Fitting a minibinder to a cupin domain

How does a small protein cover a broad patch of hydrophobic side chains while also satisfying the backbone hydrogen bonds of a strand edge? This site on a cupin domain-containing protein from Eubacteriales poses both problems, and it places an acidic and a basic side chain close together along that edge.

Target sequence: MNRNNFSHEIIEPIDNLDVNFKLFDDSGSYVANHWHNSLEIIYITSGDLQINMEGYTYNLKANECMFINSGIIHSTRCIYQNTSILLQVPLSFLNKYIPDFKNCYFDVKDNANVNNYKKNSSKVKIIL

Starting binder, 80 residues: MRKLDFYPFKAETAEEAKKVLEEVEKEGEEEGEPTEYLVFKLDKKDGNYTMKIYHLPAGGLSSLPLAPSAHLFIIRYSPN

A model of the two together, with the target as the first chain:
Amino acid sequence: MNRNNFSHEIIEPIDNLDVNFKLFDDSGSYVANHWHNSLEIIYITSGDLQINMEGYTYNLKANECMFINSGIIHSTRCIYQNTSILLQVPLSFLNKYIPDFKNCYFDVKDNANVNNYKKNSSKVKIIL
Amino acid sequence: MRKLDFYPFKAETAEEAKKVLEEVEKEGEEEGEPTEYLVFKLDKKDGNYTMKIYHLPAGGLSSLPLAPSAHLFIIRYSPN
Repeated sequence: MNRNNFSHEIIEPIDNLDVNFKLFDDSGSYVANHWHNSLEIIYITSGDLQINMEGYTYNLKANECMFINSGIIHSTRCIYQNTSILLQVPLSFLNKYIPDFKNCYFDVKDNANVNNYKKNSSKVKIIL
Repeated sequence: MRKLDFYPFKAETAEEAKKVLEEVEKEGEEEGEPTEYLVFKLDKKDGNYTMKIYHLPAGGLSSLPLAPSAHLFIIRYSPN
């Protein structure tokens, strides 16, 4: 067997039946308070988004993100305009990979280059 | 409570993405626990996004296919 074949791994994506993403081009919508059984990640690619949760208001700008834990009541308001990525990850999907997920919390990290990440708005607990 | 690390980033170039992924791997090594990754990779082509999800072992981020203008959302966790 050729050793070069052992060193060449092809990385295959996993099948995705549960995780959803949505792209928004938003010009003034309001989504009233609600909750869901998914981790929700909102990443702003341009513009602004206001998120209200747990008694706090978070104002996200381009290249900022927010985690919204499962079960957390939240609302969003686009005052002017934004484009954004919404990623919704069901807890059932996370439980396949992360053991004891209900006893975990997220620490949201900056990358080295471009993220103007606000630390006080980035810590997210997973509440099950 | 165990800490799960989440890395949101946007890469302008594949070289930029590679550097960030190396830093993520380095942080995982410094913590000393077994490590796995869930990676949600959104690639933009012709104004459209497609998403692929990868489940990778420690060191596996180096094998992730990279393209310009990608968004990567990475969960680093211990499988124990």

The binder's first strand pairs with the target's backbone from N103 to K109. Its other three strands cover target residues including V19, F21, I41, L87, F93 and Y97, and reach the target's loop around P13. Every structure and outcome here comes from computer prediction, and none from a laboratory measurement. Each variant is built on the best design so far, called the template, and compared with it. Mutations are always in the binder.

What happens when F6->M in the first strand is combined with Y54->V in the third? The variant ranks far lower. In the template, F6 rests against the target's I41, F67 and V108, while Y54 lies along the target's I11, E12 and P13. The variant cannot be placed reliably, so its contacts are unknown. Losing aromatic surface is a plausible cause, but the two mutations cannot be separated.

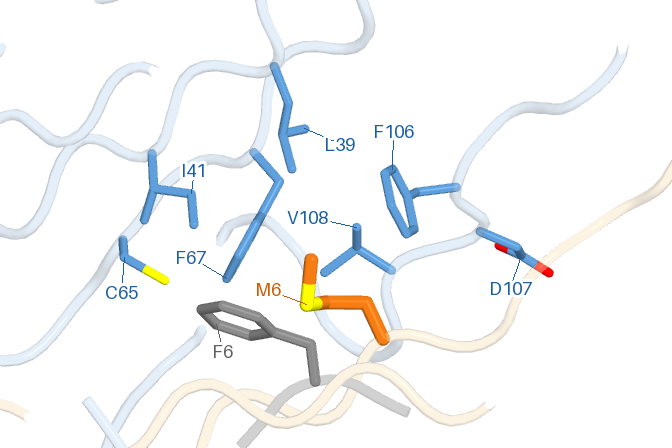
F6->M near target I41, F67 and V108, with the old side chain in gray, the new one in orange and target residues in blue. The close-ups each come from a single predicted structure, whose polar contacts are dashed; the text goes by what most predictions agree on, which may be fewer bonds.

How do L4->R and P8->K, both in the first strand, fare? They are expected to reduce affinity sharply. Binder L4 sits among the target's I98, F101, C104 and F106. Arginine keeps the strand pairing and bonds to the backbone of target P99, but gives up I98 and F101. Binder K8 keeps target C65, loses V108 and adds a backbone bond to K109, and the whole binder shifts. Charge probably suits these hydrophobic spots poorly, though either mutation could be responsible.

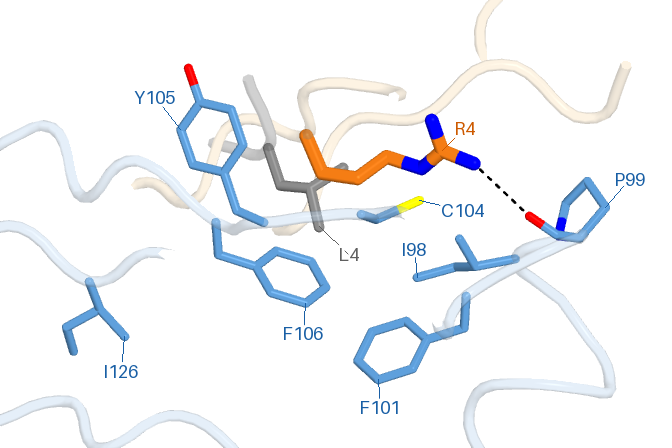
L4->R with target I98, P99, F101, C104 and F106.

What about L4->Y together with K52->T? This pair ranks far below the template. Binder L4 occupies the hydrophobic pocket beside target F101, and binder K52, in the third strand, leans on target P13. No trustworthy arrangement emerges for the variant, and this comparison alone cannot say which change matters.

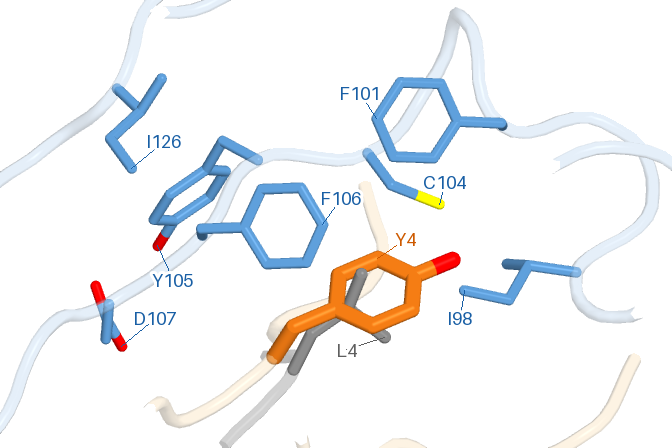
L4->Y with target I98, F101, C104 and F106.

Does Y54->W change anything? The rank is about the same, and the template stays. Tryptophan covers the target's I11, E12 and P13 just as tyrosine does, and binder L38 picks up target I98. The loop seems to accept a larger ring without rewarding it.

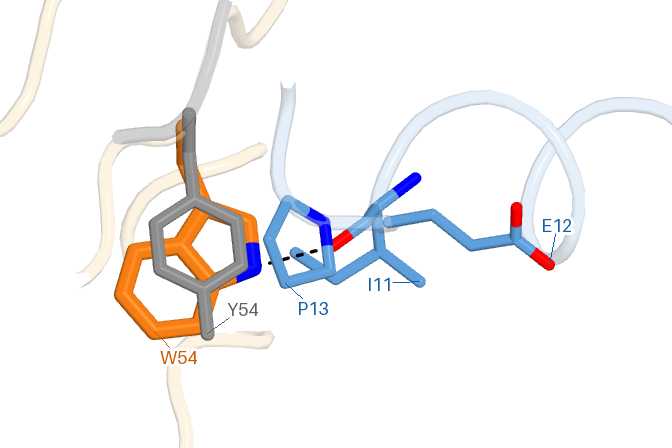
Y54->W beside target I11, E12 and P13.

What does E27->M do in the binder's helix? Predicted affinity is essentially unchanged. The glutamate only grazes target K109, and methionine finds no lasting partner, so the position appears peripheral in this template.

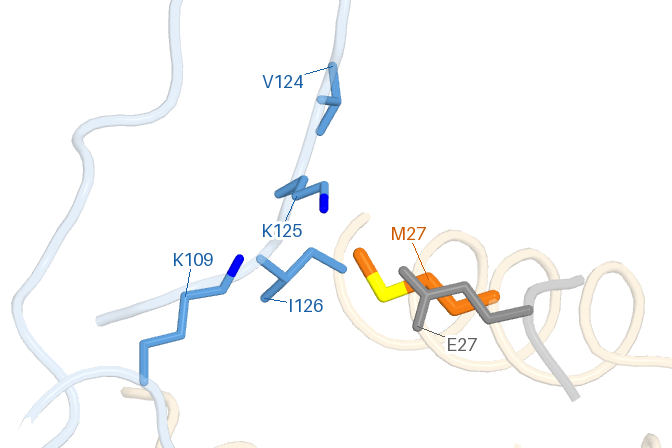
E27->M with target K109, V124, K125 and I126.

And L38->A, in the second strand? It ranks much lower. The leucine presses against Y97 on a target helix, and with alanine the complex is no longer predicted with confidence. Such a short side chain may leave a gap against the helix or weaken the binder's own packing.

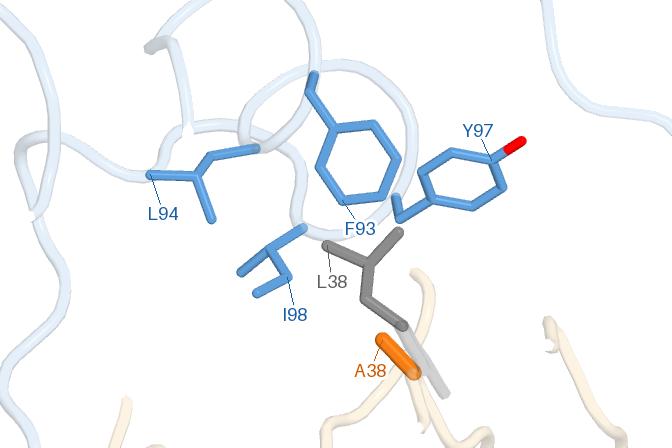
L38->A with target F93, L94, Y97 and I98.

How does the third strand take I53->S? The variant ranks level with the template and is not kept. Isoleucine makes a backbone hydrogen bond with target I14 and touches I14, N16, V19 and F93, whereas serine merely brushes the target's L17 and V19. The contacts do not explain why this loss costs so little.

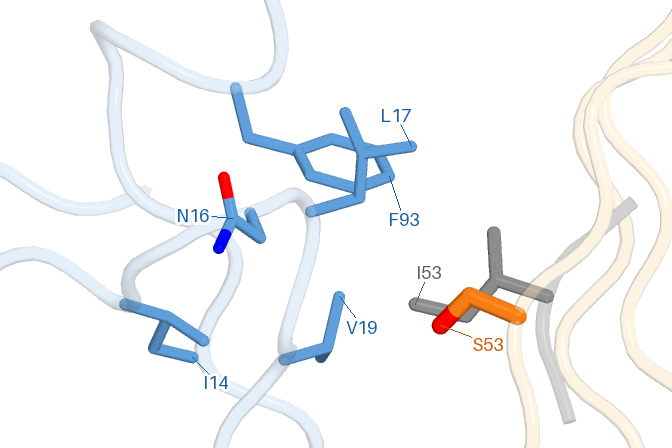
I53->S with target I14, N16, L17, V19 and F93.

What follows from E16->D with Y77->F? The rank hardly moves. In the helix, binder E16 has only a glancing contact with target N113, and aspartate has no steady one. In the fourth strand, phenylalanine meets the target's Y97 and I98 as tyrosine does, suggesting that the ring is enough there.

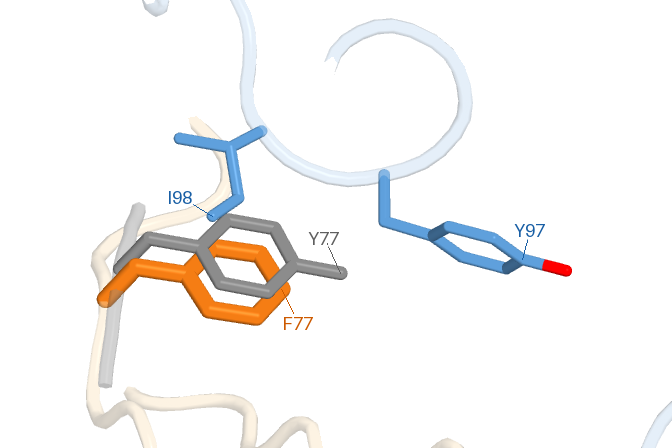
Y77->F beside target Y97 and I98.

What does L4->Y do alone? It is expected to reduce affinity greatly, so the earlier drop does not require K52->T. Leucine's fit among the target's I98, F101, C104 and F106 again gives way to an uncertain placement. Taken with the arginine variant, this suggests a pocket with little tolerance for larger, more polar side chains.

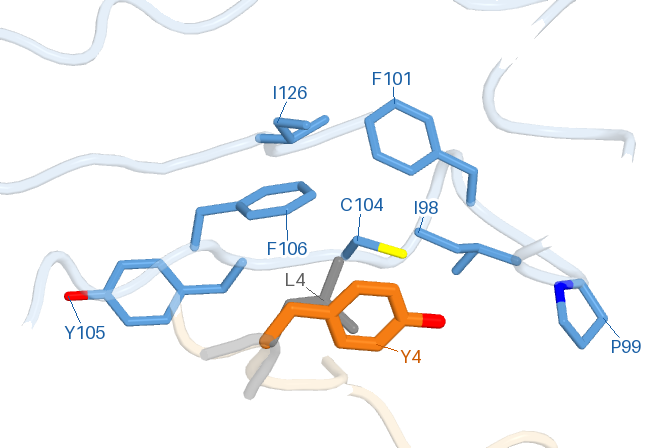
L4->Y with target I98, P99, F101, C104 and F106.

Where do R2->K and H71->L leave the design? It ranks higher and becomes the template. Binder K2 keeps the backbone pairing with target N103 and Y105 but drops arginine's hydrogen bond to P99. In the fourth strand, binder L71 keeps target Y43 and lets go of I85. Binder P8 and F73 also lose target V108 and Y43, respectively. These losses do not account for the gain, and neither mutation can be credited alone.

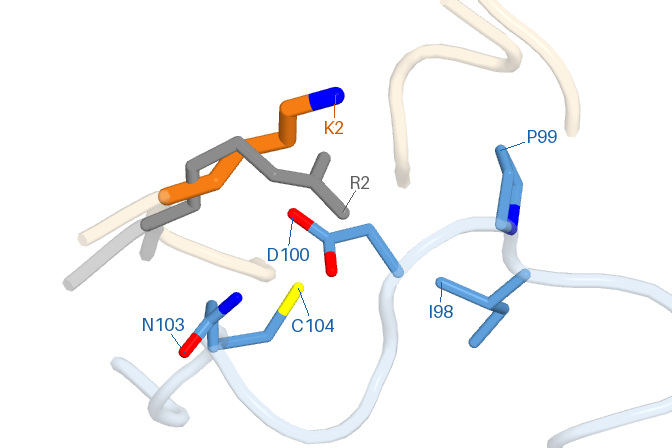
R2->K with target P99, N103 and C104.

What comes of K52->M and H55->V in the third strand? Expected affinity stays about the same, and neither is kept. Methionine loses the lysine's contact with target P13, while valine retains target Y97 and adds I14. The binder shifts, bringing its helix against target Y117 but breaking the backbone bond between its L4 and target D107. Gains and losses may cancel.

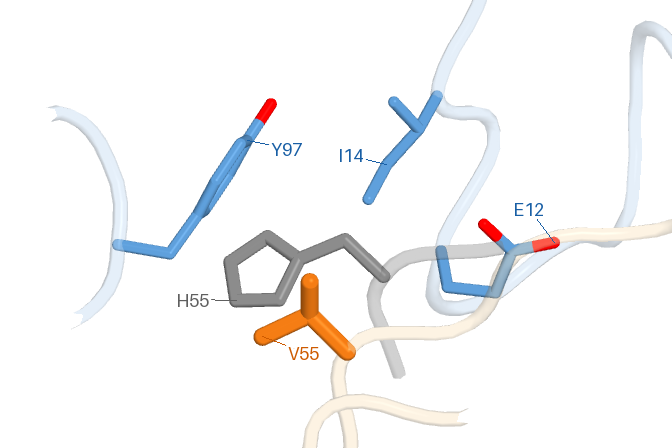
H55->V with target E12, I14 and Y97.

How does D5->T play out in the first strand? It is expected to enhance affinity, and it joins K2 and L71 in the template. The aspartate forms a salt bridge with target K109 but also lies near the negative charge of target D107. Threonine still touches K109, and binder F6 gains target F106. Relief of repulsion probably outweighs the lost salt bridge, and threonine's preference for strands may help.

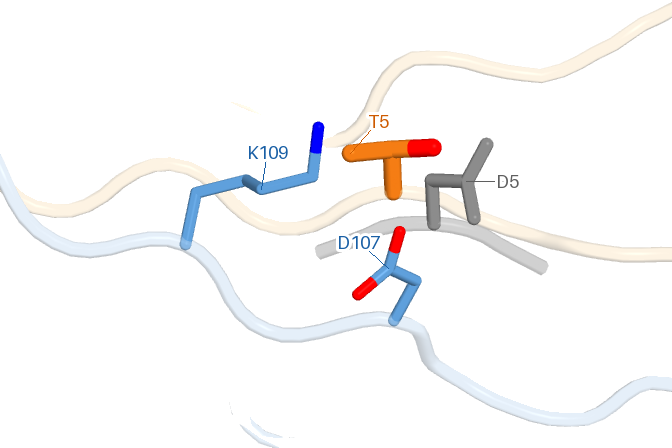
D5->T beside target D107 and K109.

What is the effect of F40->Y with I53->E? The variant ranks lower. In the second strand, tyrosine keeps the target's V19, L87 and V89 but loses F93. Glutamate retains only target F93, giving up the backbone bond to I14, and binder M51 loses target L87. Since serine is tolerated at position 53, lost isoleucine contacts are an unlikely full explanation. A charge or a ring hydroxyl on this hydrophobic patch may be the cost.

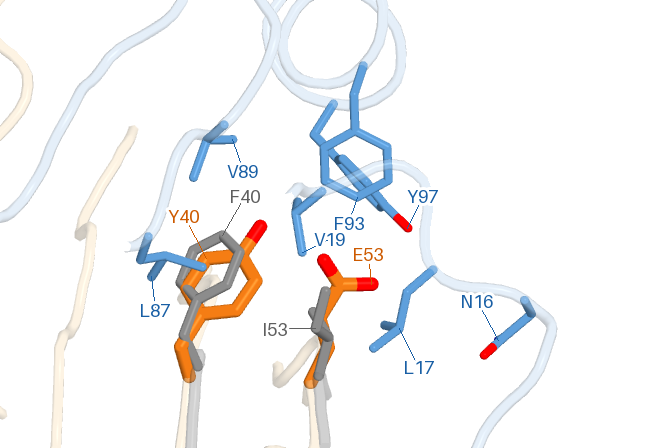
F40->Y and I53->E with target N16, V19, L87, V89 and F93.

Does Y49->H matter in the third strand? It ranks about the same and is set aside. Histidine reaches the target's F21, L23 and I85, as tyrosine does in this template, and binder M51 adds target N16. A smaller ring appears sufficient.

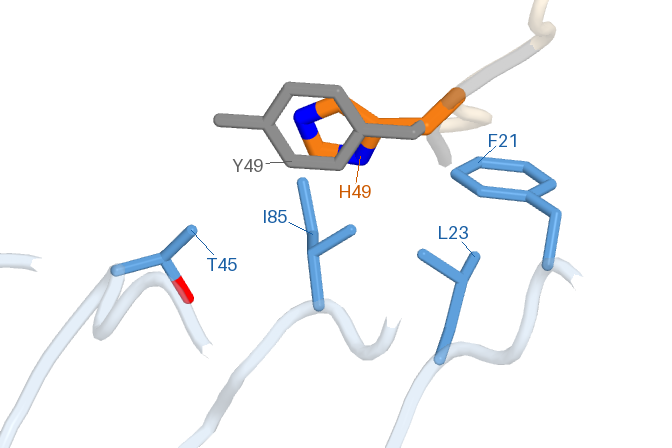
Y49->H with target F21, L23, T45 and I85.

What if Y49->H comes with I53->T? There is no clear change in rank. Histidine touches target F21 and L23 but not I85. Threonine, branched like isoleucine, preserves the backbone bond to target I14, loses V19 and gains a hydrogen bond to N16. Like the serine variant, this suggests that position 53 accepts small, neutral polar residues.

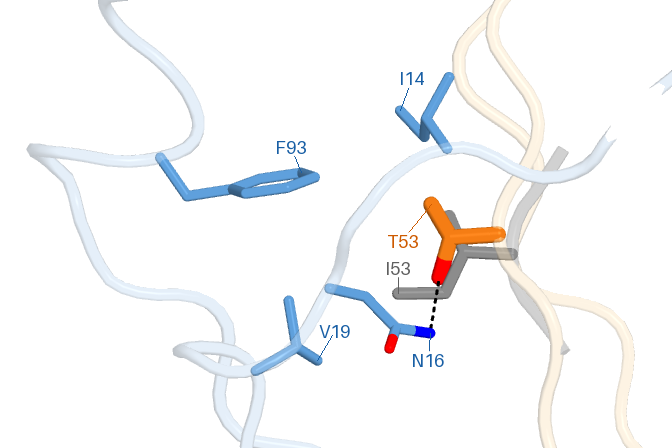
I53->T with target I14, N16, V19 and F93.

And if Y49->H comes with I75->M? This pair is expected to reduce affinity. Histidine again holds target F21 and L23 without I85, while position 75 in the fourth strand trades target F106 for L94. Binder L4 loses target C104 and binder F6 loses target F106, although binder P8 finds new partners around target N111. Because Y49->H alone is neutral, methionine is the likelier cause, perhaps by loosening the packing around F106.

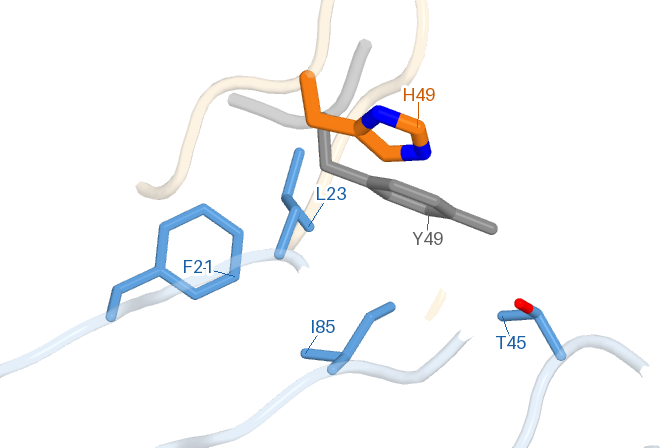
Y49->H shown among target F21, L23, T45 and I85.

What does Y77->F do by itself? It ranks alongside the template, which is retained. Either ring lies against the target's Y97 and I98, so the hydroxyl again seems dispensable.

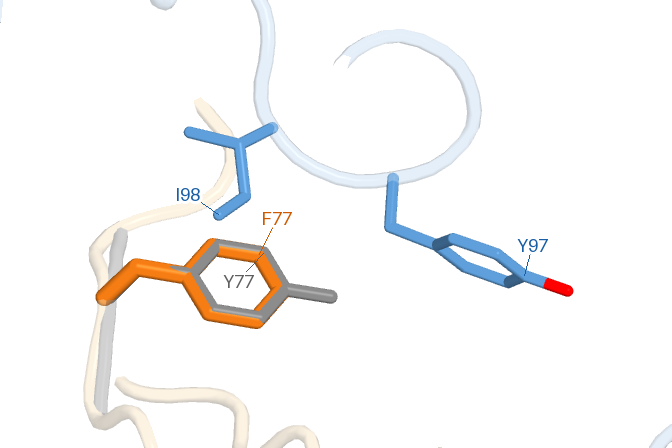
Y77->F with target Y97 and I98.

How do P8->A and L56->M compare with the template? Predicted affinity is much the same, and neither is adopted. In the first strand, alanine touches target I126 where proline touches C65. In the third, methionine takes over leucine's contact with target I11. Both look like even exchanges of nonpolar contact.

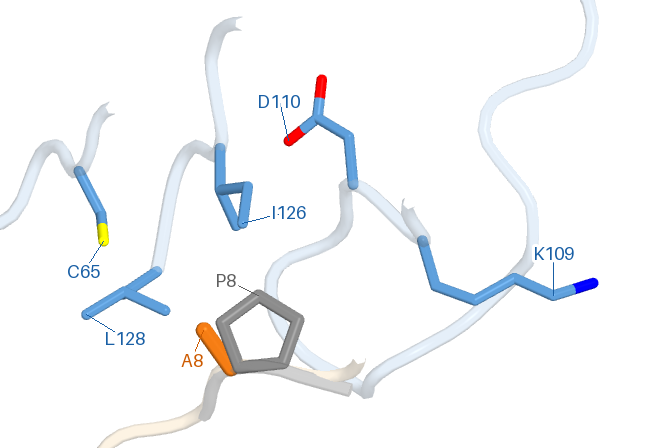
P8->A with target C65, K109 and I126.

The best design overall carries R2->K, D5->T and H71->L. It ranks far higher than the start, and its interface is predicted with confidence.

Final sequence: MKKLTFYPFKAETAEEAKKVLEEVEKEGEEEGEPTEYLVFKLDKKDGNYTMKIYHLPAGGLSSLPLAPSALLFIIRYSPN

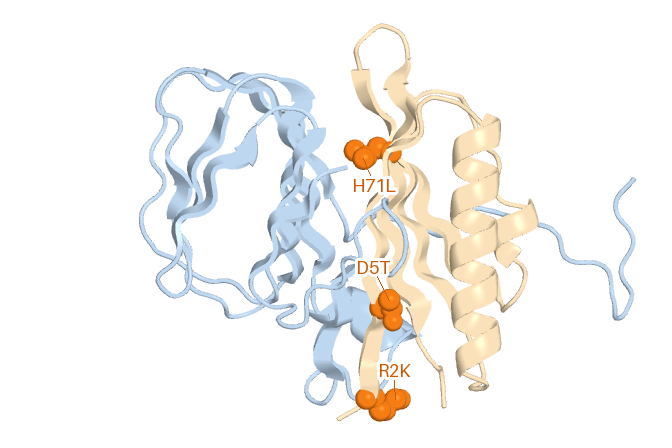
The whole final complex, with the target in pale blue, the binder in pale orange and the side chains from R2->K, D5->T and H71->L as orange spheres.

What, then, does this target want from a binder? The predictions favor a first strand paired with the target's N103 to K109, with leucine at binder position 4 in the pocket beside target F101 and with F6 retained against target I41, F67 and V108. Between them, neutral threonine is preferred to aspartate near target D107. Lysine at binder position 2 and leucine at 71 are favored as a pair, for reasons the contacts leave open.

Across the sheet, the predictions favor hydrophobic cover: binder L38 against target Y97 and, on less direct evidence, binder F40 over target V19 and L87 and binder I75 against target F106. There is more freedom at binder positions 49, 54 and 77, which each accept another ring, and at 53, which accepts serine or threonine. The clearest things to avoid are tyrosine at 4 and alanine at 38. Also disfavored, though seen only in pairs, are positive charges at 4 and 8, removal of the rings at 6 and 54, tyrosine at 40 with glutamate at 53, and methionine at 75 with histidine at 49.